# Mutating a nanobody against a LytTr DNA-binding domain

A phenylalanine lies on a strand of the target, a LytTr DNA-binding domain from Eubacteriales, in a site that mixes hydrophobic and charged side chains. All structures and binding changes here are computer predictions, not measurements.

Target sequence: MKDEKYIPVICGKEAAKVKVSDVVMVMKDKRKLRIVTDKKEYDYYERMERVEPFLDSRFFCCLKGCYINMEKVVSMTDQMIYFDNGFKFGLGRQNFIRARQRYKLYLKKTEINEKKACNCKQNSI

Starting nanobody: EVQLLESGGGLVQAGDSLRLSCAASGRIFISGSMGWFRQAPGKEREFVAAIRLGTDTTYYADSVKGRFTISRDNAKNTVYLQMNSLKPEDTAIYYCAADSLLRFDEPMKEKDADYWGQGTQVTVSS

Structure prediction before any mutation:
């Protein structure tokens, strides 16, 4: 069963449920929290701590006040993170090295889990 | 691919107003920045104004603050530059630019622009 979690967002007169699987990035920009999705961006007053419990293992804190959804990343090169919605996000050199190492681990764990699922069928004999 | 089409340039007198439009084709931008740069004869291209498409945060060069207003219309994927109280010093080719860069609260930089329009001439006579 897929994990269909939602982030509650209250922006002035708007109230919405934001599907976590649609989230590309969450950023703290001064006093405002920005949630970037495939369809729109939400920009409202909120603390990151209020949203962090809704962010699962797909999310990575690539710098203070910024989470990226690794499932939405298509590549990382030249200090730039490229997302599947056509947008990009730049990091300083040290943060980029750390983010790319984390992304490589994310990709390898996805591969290992697929092999474990296959081996589970074999091991049940 | 994204293409940017400017319109609205022309010849006006000092003190007049003019509105430039920049329509983006190829996709609707939900984030990133669009903005305007200008190049007067014999000078380097300089920043004029920018808007962040996700937040509508605006930025202006000091030389145009209070006279120029950048805005957008999401339904038409179009950015506008309202230019009031025009001066002969505003005479230039105005270029629309856009990027796909998600970043913190910073104005658009020329080096980061992924897309450029062809430019539209604005001439302000005395």
């Amino acid at each position: 069963m897929k994990d269909e979690k939602y982030i509650p967002v209250i922006c002035g007169k708007e109230a919405a449920k934001v599907k976590v699987s649609d989230v590309v990035m969450v950023m703290k920009d001064k006093r405002k929290l920005r949630i970037v999705t495939d369809k729109k961006e939400y920009d409202y007053y909120e603390r990151m701590e209020r949203v962090e419990p809704f962010l699962d293992s797909r999310f990575f804190c690539c710098l203070k006040g910024c989470y990226i959804n690794m499932e939405k990343v298509v590549s990382m090169t030249d200090q730039m993170i490229y997302f599947d919605n056509g947008f990009k996000f730049g990091l300083g050199r040290q943060n980029f090295i750390r983010a790319r190492q984390r992304y490589k681990l994310y990709l390898k764990k996805t591969e290992i889990n697929e092999k474990k699922a296959c081996n589970c069928k074999q091991n049940s004999i | 691919e994204v293409q940017l089409l400017e319109s609205g340039g022309g010849l006006v007198q000092a003190g007049d107003s003019l509105r430039l439009s920049c329509a983006a084709s190829g996709r609707i931008f939900i984030s990133g920045s669009m903005g305007w740069f200008r190049q007067a004869p014999g000078k380097e291209r300089e920043f004029v104004a920018a808007i962040r498409l996700g937040t509508d945060t605006t930025y202006y060069a000091d030389s145009v603050k209070g006279r120029f207003t950048i805005s957008r219309d999401n339904a038409k994927n179009t950015v506008y530059l309202q230019m009031n109280s025009l001066k002969p010093e505003d005479t230039a080719i105005y270029y629309c630019a856009a990027d796909s860069l998600l970043r913190f609260d910073e104005p658009m930089k020329e080096k980061d622009a992924d897309y450029w329009g062809q430019g539209t001439q604005v001439t302000v006579s005395s």

Numbering is sequential along each chain, with no antibody scheme. That phenylalanine, target F87, initially touches the binder's I30 and S31 in CDR1 and its S100 and L102 in CDR3. CDR2 faces target R34 and D43. Each step mutates the parent sequence, meaning the best design so far.

## 1. I30→T + D114→N

This variant is predicted to be a worse binder than the parent sequence. In CDR1, threonine gains a hydrogen bond to the backbone of target D38 but loses isoleucine's contact with target F87. In CDR3, neutral N114 gives up the salt bridge to target K88. Either loss could matter, and both mutations are dropped.

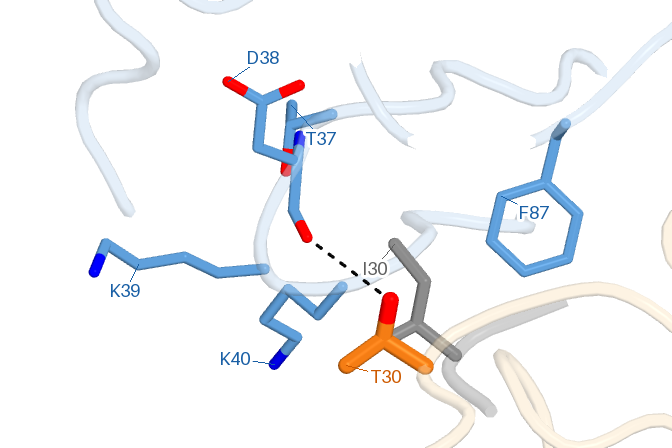
I30→T near target D38, K39 and F87, with the old side chain gray, the new one orange and target residues blue. Here and below, any dashes link polar atoms that lie close in one sampled model; the text counts only contacts that most of the models share.

## 2. S100→N

With the parent sequence as the baseline, S100→N raises predicted affinity and is kept. Serine and asparagine both rest on target F87 and form a backbone hydrogen bond with target K88, so the contacts do not explain the gain.

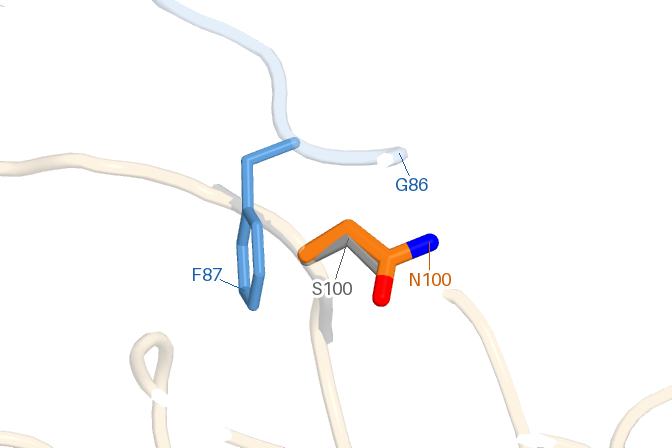
S100→N beside target G86 and F87.

## 3. I30→M + G32→I + L101→F

Together these mutations strongly disfavor modelled binding and are discarded. Binder residue 30 moves from target K39 and F87 to N85, while I32 presses on F87. F101 keeps leucine's contacts with target M80 and K88 but loses F89. The added bulk may fit poorly, though no single mutation can be blamed.

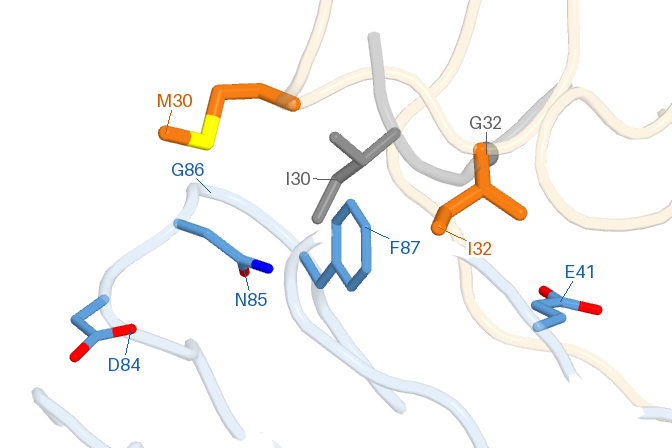
I30→M + G32→I near target N85 and F87, with the old binder laid onto the new pose.

## 4. N100→S + A113→V

In predicted binding, the advantage goes to the parent sequence, which stays. Binder residue 100 keeps its contacts, and residue 113 in CDR3 has no stable target contact in either form. Undoing step 2 plausibly accounts for the decline.

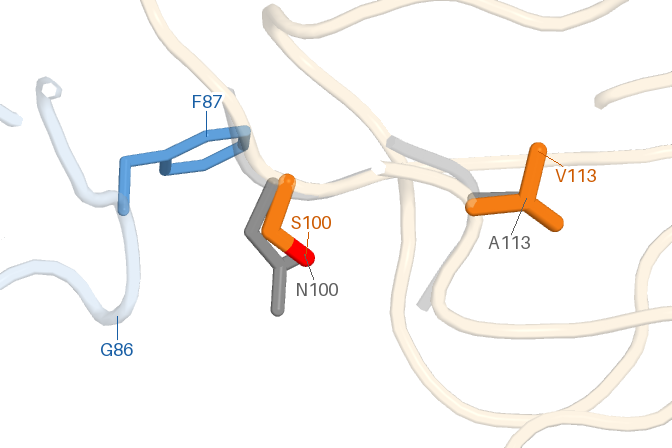
N100→S + A113→V, with target G86 and F87.

## 5. S31→L + G32→A

With this CDR1 pair, the binder is predicted to rank above the parent sequence, and both mutations carry forward. Leucine gives up serine's hydrogen bond to target E41, and L31 and A32 only graze target F87. Binder I30 and N100 trade contact with F87 for target G86, and binder T55 reaches target E41. The benefit may come from this resettling.

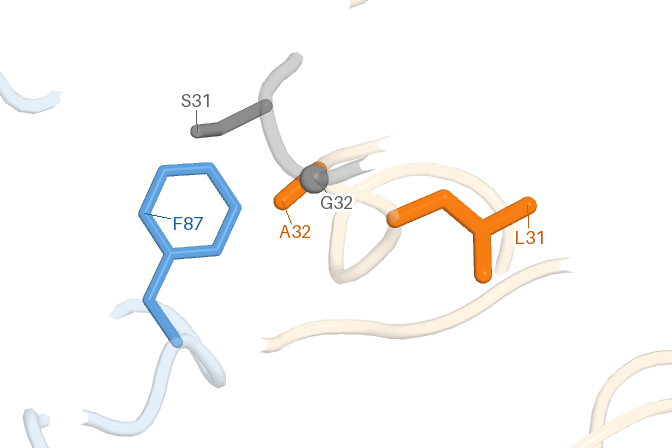
S31→L + G32→A beside target F87, with the old binder laid onto the new pose.

## 6. L31→E

Predicted affinity is greatly diminished versus the parent sequence, so L31 stays. Although leucine hardly meets target F87, the glutamate variant cannot be placed reliably on the target. Repulsion from target E41, which the original serine bonded to, is one possible cause.

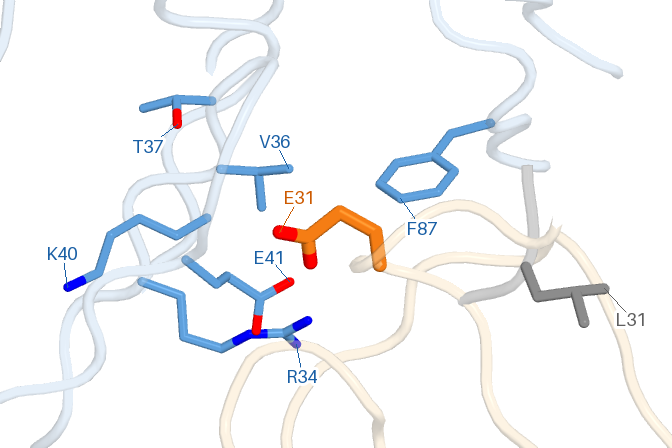
L31→E laid onto the earlier pose, near target V36, E41 and F87.

## 7. I30→F

This variant is predicted to be about as good a binder as the parent sequence, which is retained. The ring lies against target N85, whereas isoleucine lies against target G86, apparently an even trade.

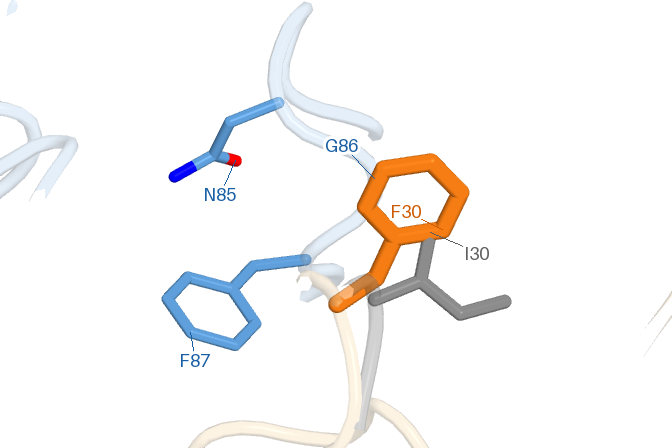
I30→F beside target N85, G86 and F87.

## 8. L31→I + L102→Q + F104→M

Relative to the parent sequence, this set sharply lowers predicted affinity and is rejected. Binder residue 31 still only brushes target F87. Q102 adds hydrogen bonds to target R34 and E41, but loses F89 and puts a polar group among M25, V36 and F87. M104 lacks the ring's contacts with target K28, D29 and L63. The new bonds seem not to repay the poorer hydrophobic fit in CDR3.

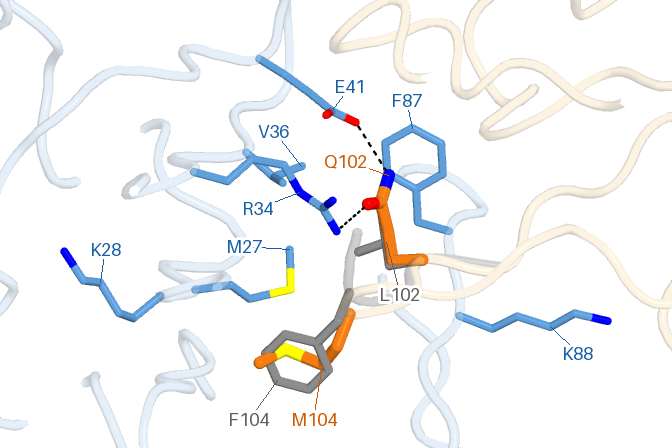
L102→Q + F104→M among target M27, R34, V36, E41 and F87.

## 9. R52→N + T55→N + N100→D

These mutations strongly disfavor predicted binding and are dropped. In the parent, R52 forms a salt bridge with target D43, T55 touches target E41 and D43, and N100 bonds to the backbone of target G86. The variant has no dependable placement. Removing a positive charge and adding a negative one may suit this partly acidic surface poorly.

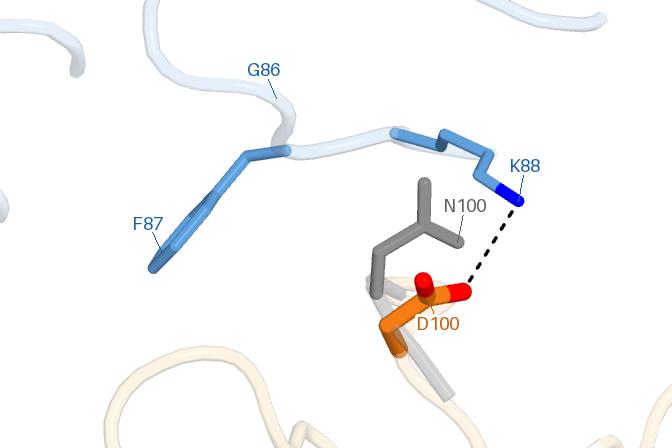
N100→D with target G86, F87 and K88.

## 10. T55→L + D105→T

Against this pair, the parent sequence holds the predicted advantage and stays. L55 in CDR2 extends its contacts to target R34 and Y42. T105 in CDR3 replaces a like-charge approach to target D29 with hydrogen bonds to D29 and R34. Binder R52 loses its packing against R34, but the contacts otherwise look favorable and do not clearly explain the decline.

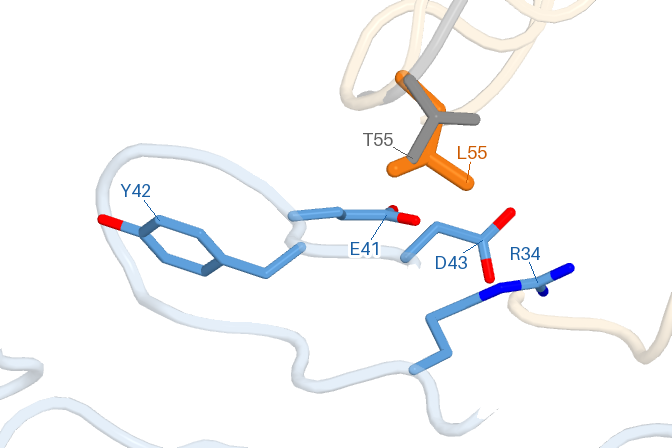
T55→L against target R34, E41, Y42 and D43.

## 11. I30→F + T55→N + M108→P

With these mutations, the binder is expected to rank above the parent sequence, and all three are kept. F30 now touches target D38, N85 and F87. N55 turns packing against target D43 into a hydrogen bond, and binder G54 pairs its backbone with target E41. Residue 108 in CDR3 has no lasting target contact before or after. Since I30→F alone ties in step 7, the gain probably needs at least one of its companions.

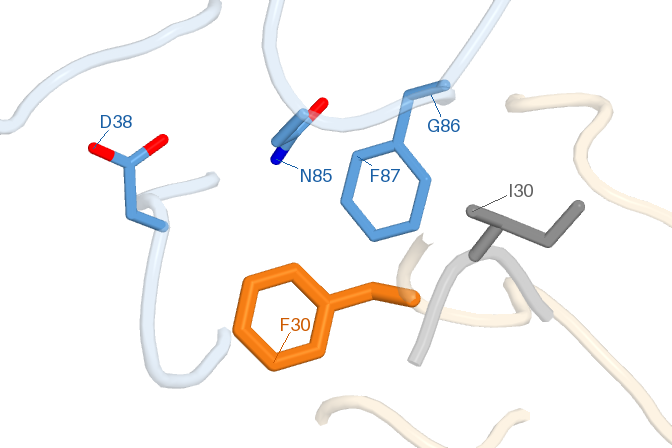
I30→F among target D38, N85, G86 and F87.

## 12. G54→N + R103→V

Computed affinity falls far below that of the parent sequence, which stays. N54 bonds to target D43 but loses glycine's backbone pairing with target E41, and binder R52 loses its salt bridge to E41. V103 keeps the backbone bond to target R34. CDR2 may need glycine's flexibility, though the lost charge in CDR3 could also matter.

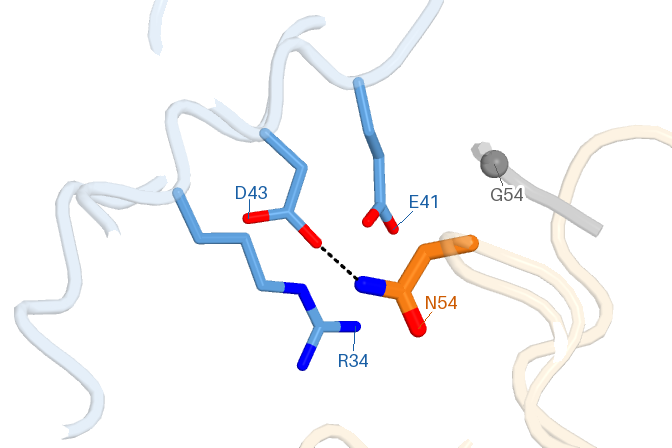
G54→N near target R34, E41 and D43.

## 13. A32→G

With the parent sequence as the baseline, A32→G greatly lowers predicted affinity, so alanine stays. Its methyl group by now rests on target F87, which glycine scarcely reaches. The backbone bond between binder G54 and target E41 also disappears, suggesting that this small side chain helps seat the neighboring loop.

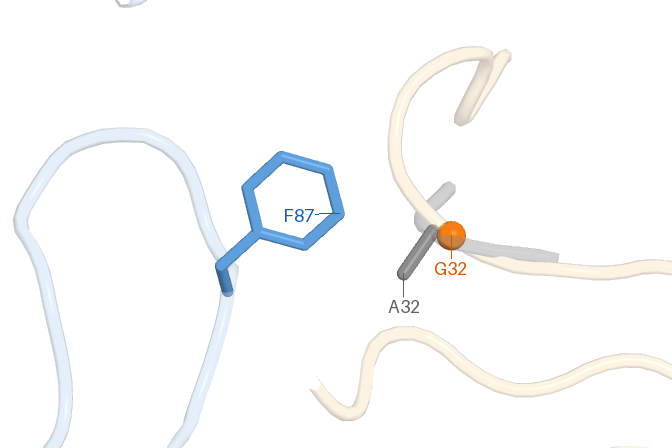
A32→G beside target F87.

## 14. A32→L + G54→P + N55→G

These mutations in CDR1 and CDR2 strongly disfavor modelled binding and are discarded. L32 still touches target F87, but the binder shifts, and its residues 54 and 55 leave target E41 and D43 for M27 and D29. Proline's rigid backbone or leucine's bulk may prevent the earlier fit.

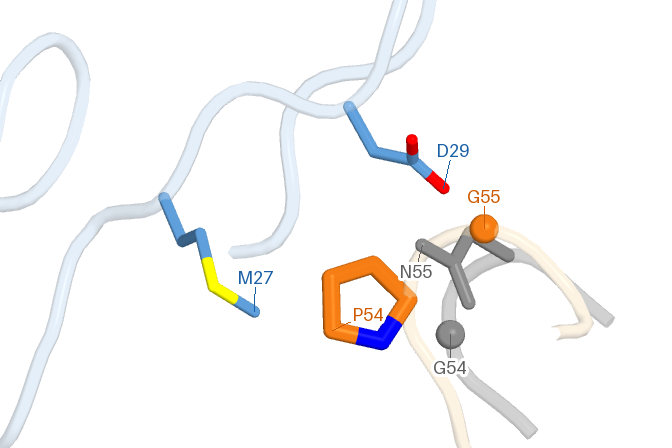
G54→P + N55→G near target M27 and D29, with the old binder laid onto the new pose.

## 15. F30→I + N55→T + D105→N

The predicted advantage goes to the parent sequence, which is kept. Binder residue 30 retreats to target G86, T55 lacks the hydrogen bond to target D43, and G54 loses its pairing with target E41. Neutral N105 also forfeits a salt bridge to target K30. The outcome agrees with step 11 without isolating a cause.

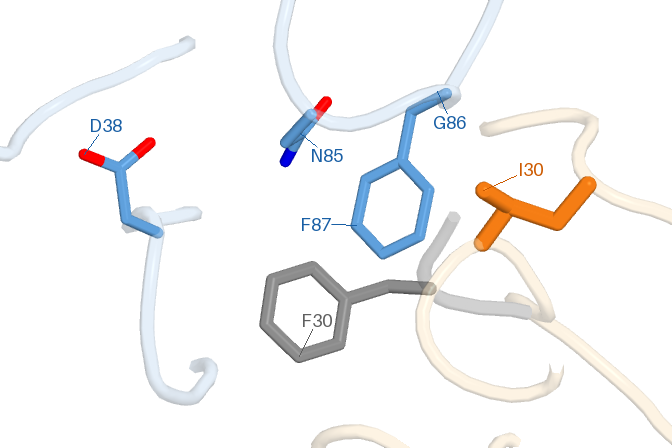
F30→I among target D38, N85, G86 and F87.

## 16. L102→W + F104→D

In predicted binding, the parent sequence wins by a wide margin and stays. Its L102 sits against target M25, V36 and F87, and its F104 against target M27, D29, L63 and F89. The variant finds no reliable position. Tryptophan may be too large, and aspartate would bring negative charge to a hydrophobic patch beside D29.

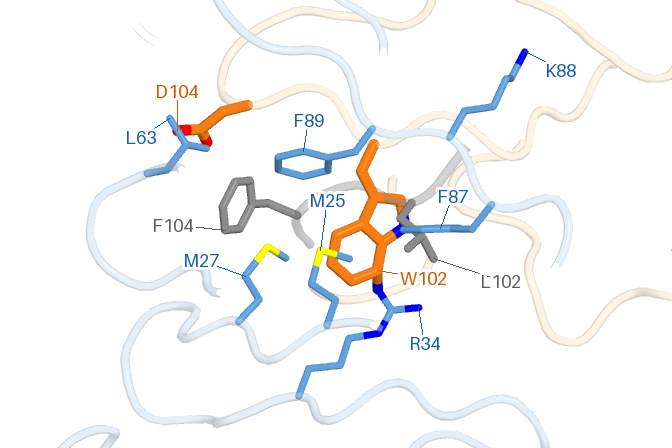
L102→W + F104→D with target M25, M27, L63, F87 and F89.

## 17. L101→V + F104→L

With this pair, the binder is predicted to rank far below the parent sequence, so neither mutation is kept. V101 no longer reaches target F89, and L104 loses target M27 and only skims D29, L63 and F89. The binder shifts, and CDR2 loses contacts with target E41. Smaller side chains probably leave the hydrophobic patch underfilled.

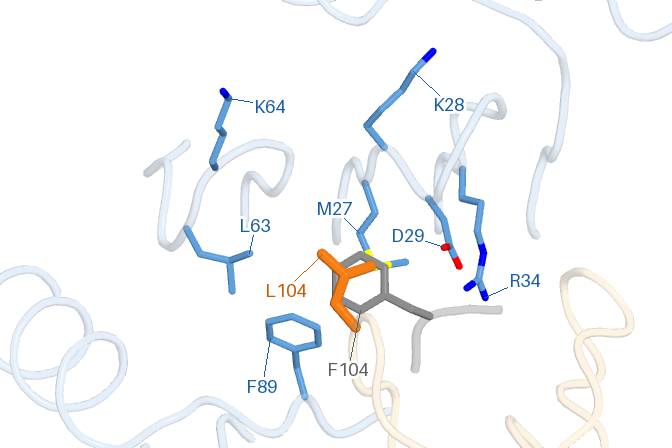
F104→L near target M27, D29, L63 and F89.

## What the target wants from a binder

The best design comes from step 11 and is predicted to bind far better than the start. It carries I30→F + S31→L + G32→A + T55→N + S100→N + M108→P.

Final nanobody: EVQLLESGGGLVQAGDSLRLSCAASGRIFFLASMGWFRQAPGKEREFVAAIRLGNDTTYYADSVKGRFTISRDNAKNTVYLQMNSLKPEDTAIYYCAADNLLRFDEPPKEKDADYWGQGTQVTVSS

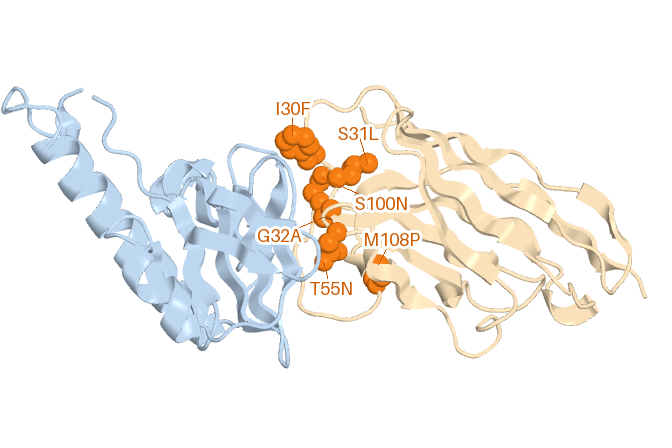
The final complex, with the target pale blue, the binder pale orange and side chains that differ from the start as orange spheres.

The predictions favor a CDR3 whose L101, L102 and F104 cover the target's hydrophobic strands, with the backbones of N100 and L102 bonded to target K88. Binder D105 and D114 add salt bridges to target K30 and K88. In CDR1, they favor alanine at 32 against target F87, alongside hydrophobic F30 and L31. In CDR2, they favor positive R52, flexible G54 and polar N55 facing target E41 and D43.

Single mutations support asparagine over serine at binder position 100 and warn against glutamate at 31 or glycine at 32. The remaining advice rests on combined mutations and is less certain. The predictions favor keeping G54 and the salt-bridging charges, and avoiding smaller, bulkier or polar replacements at binder positions 101, 102 and 104.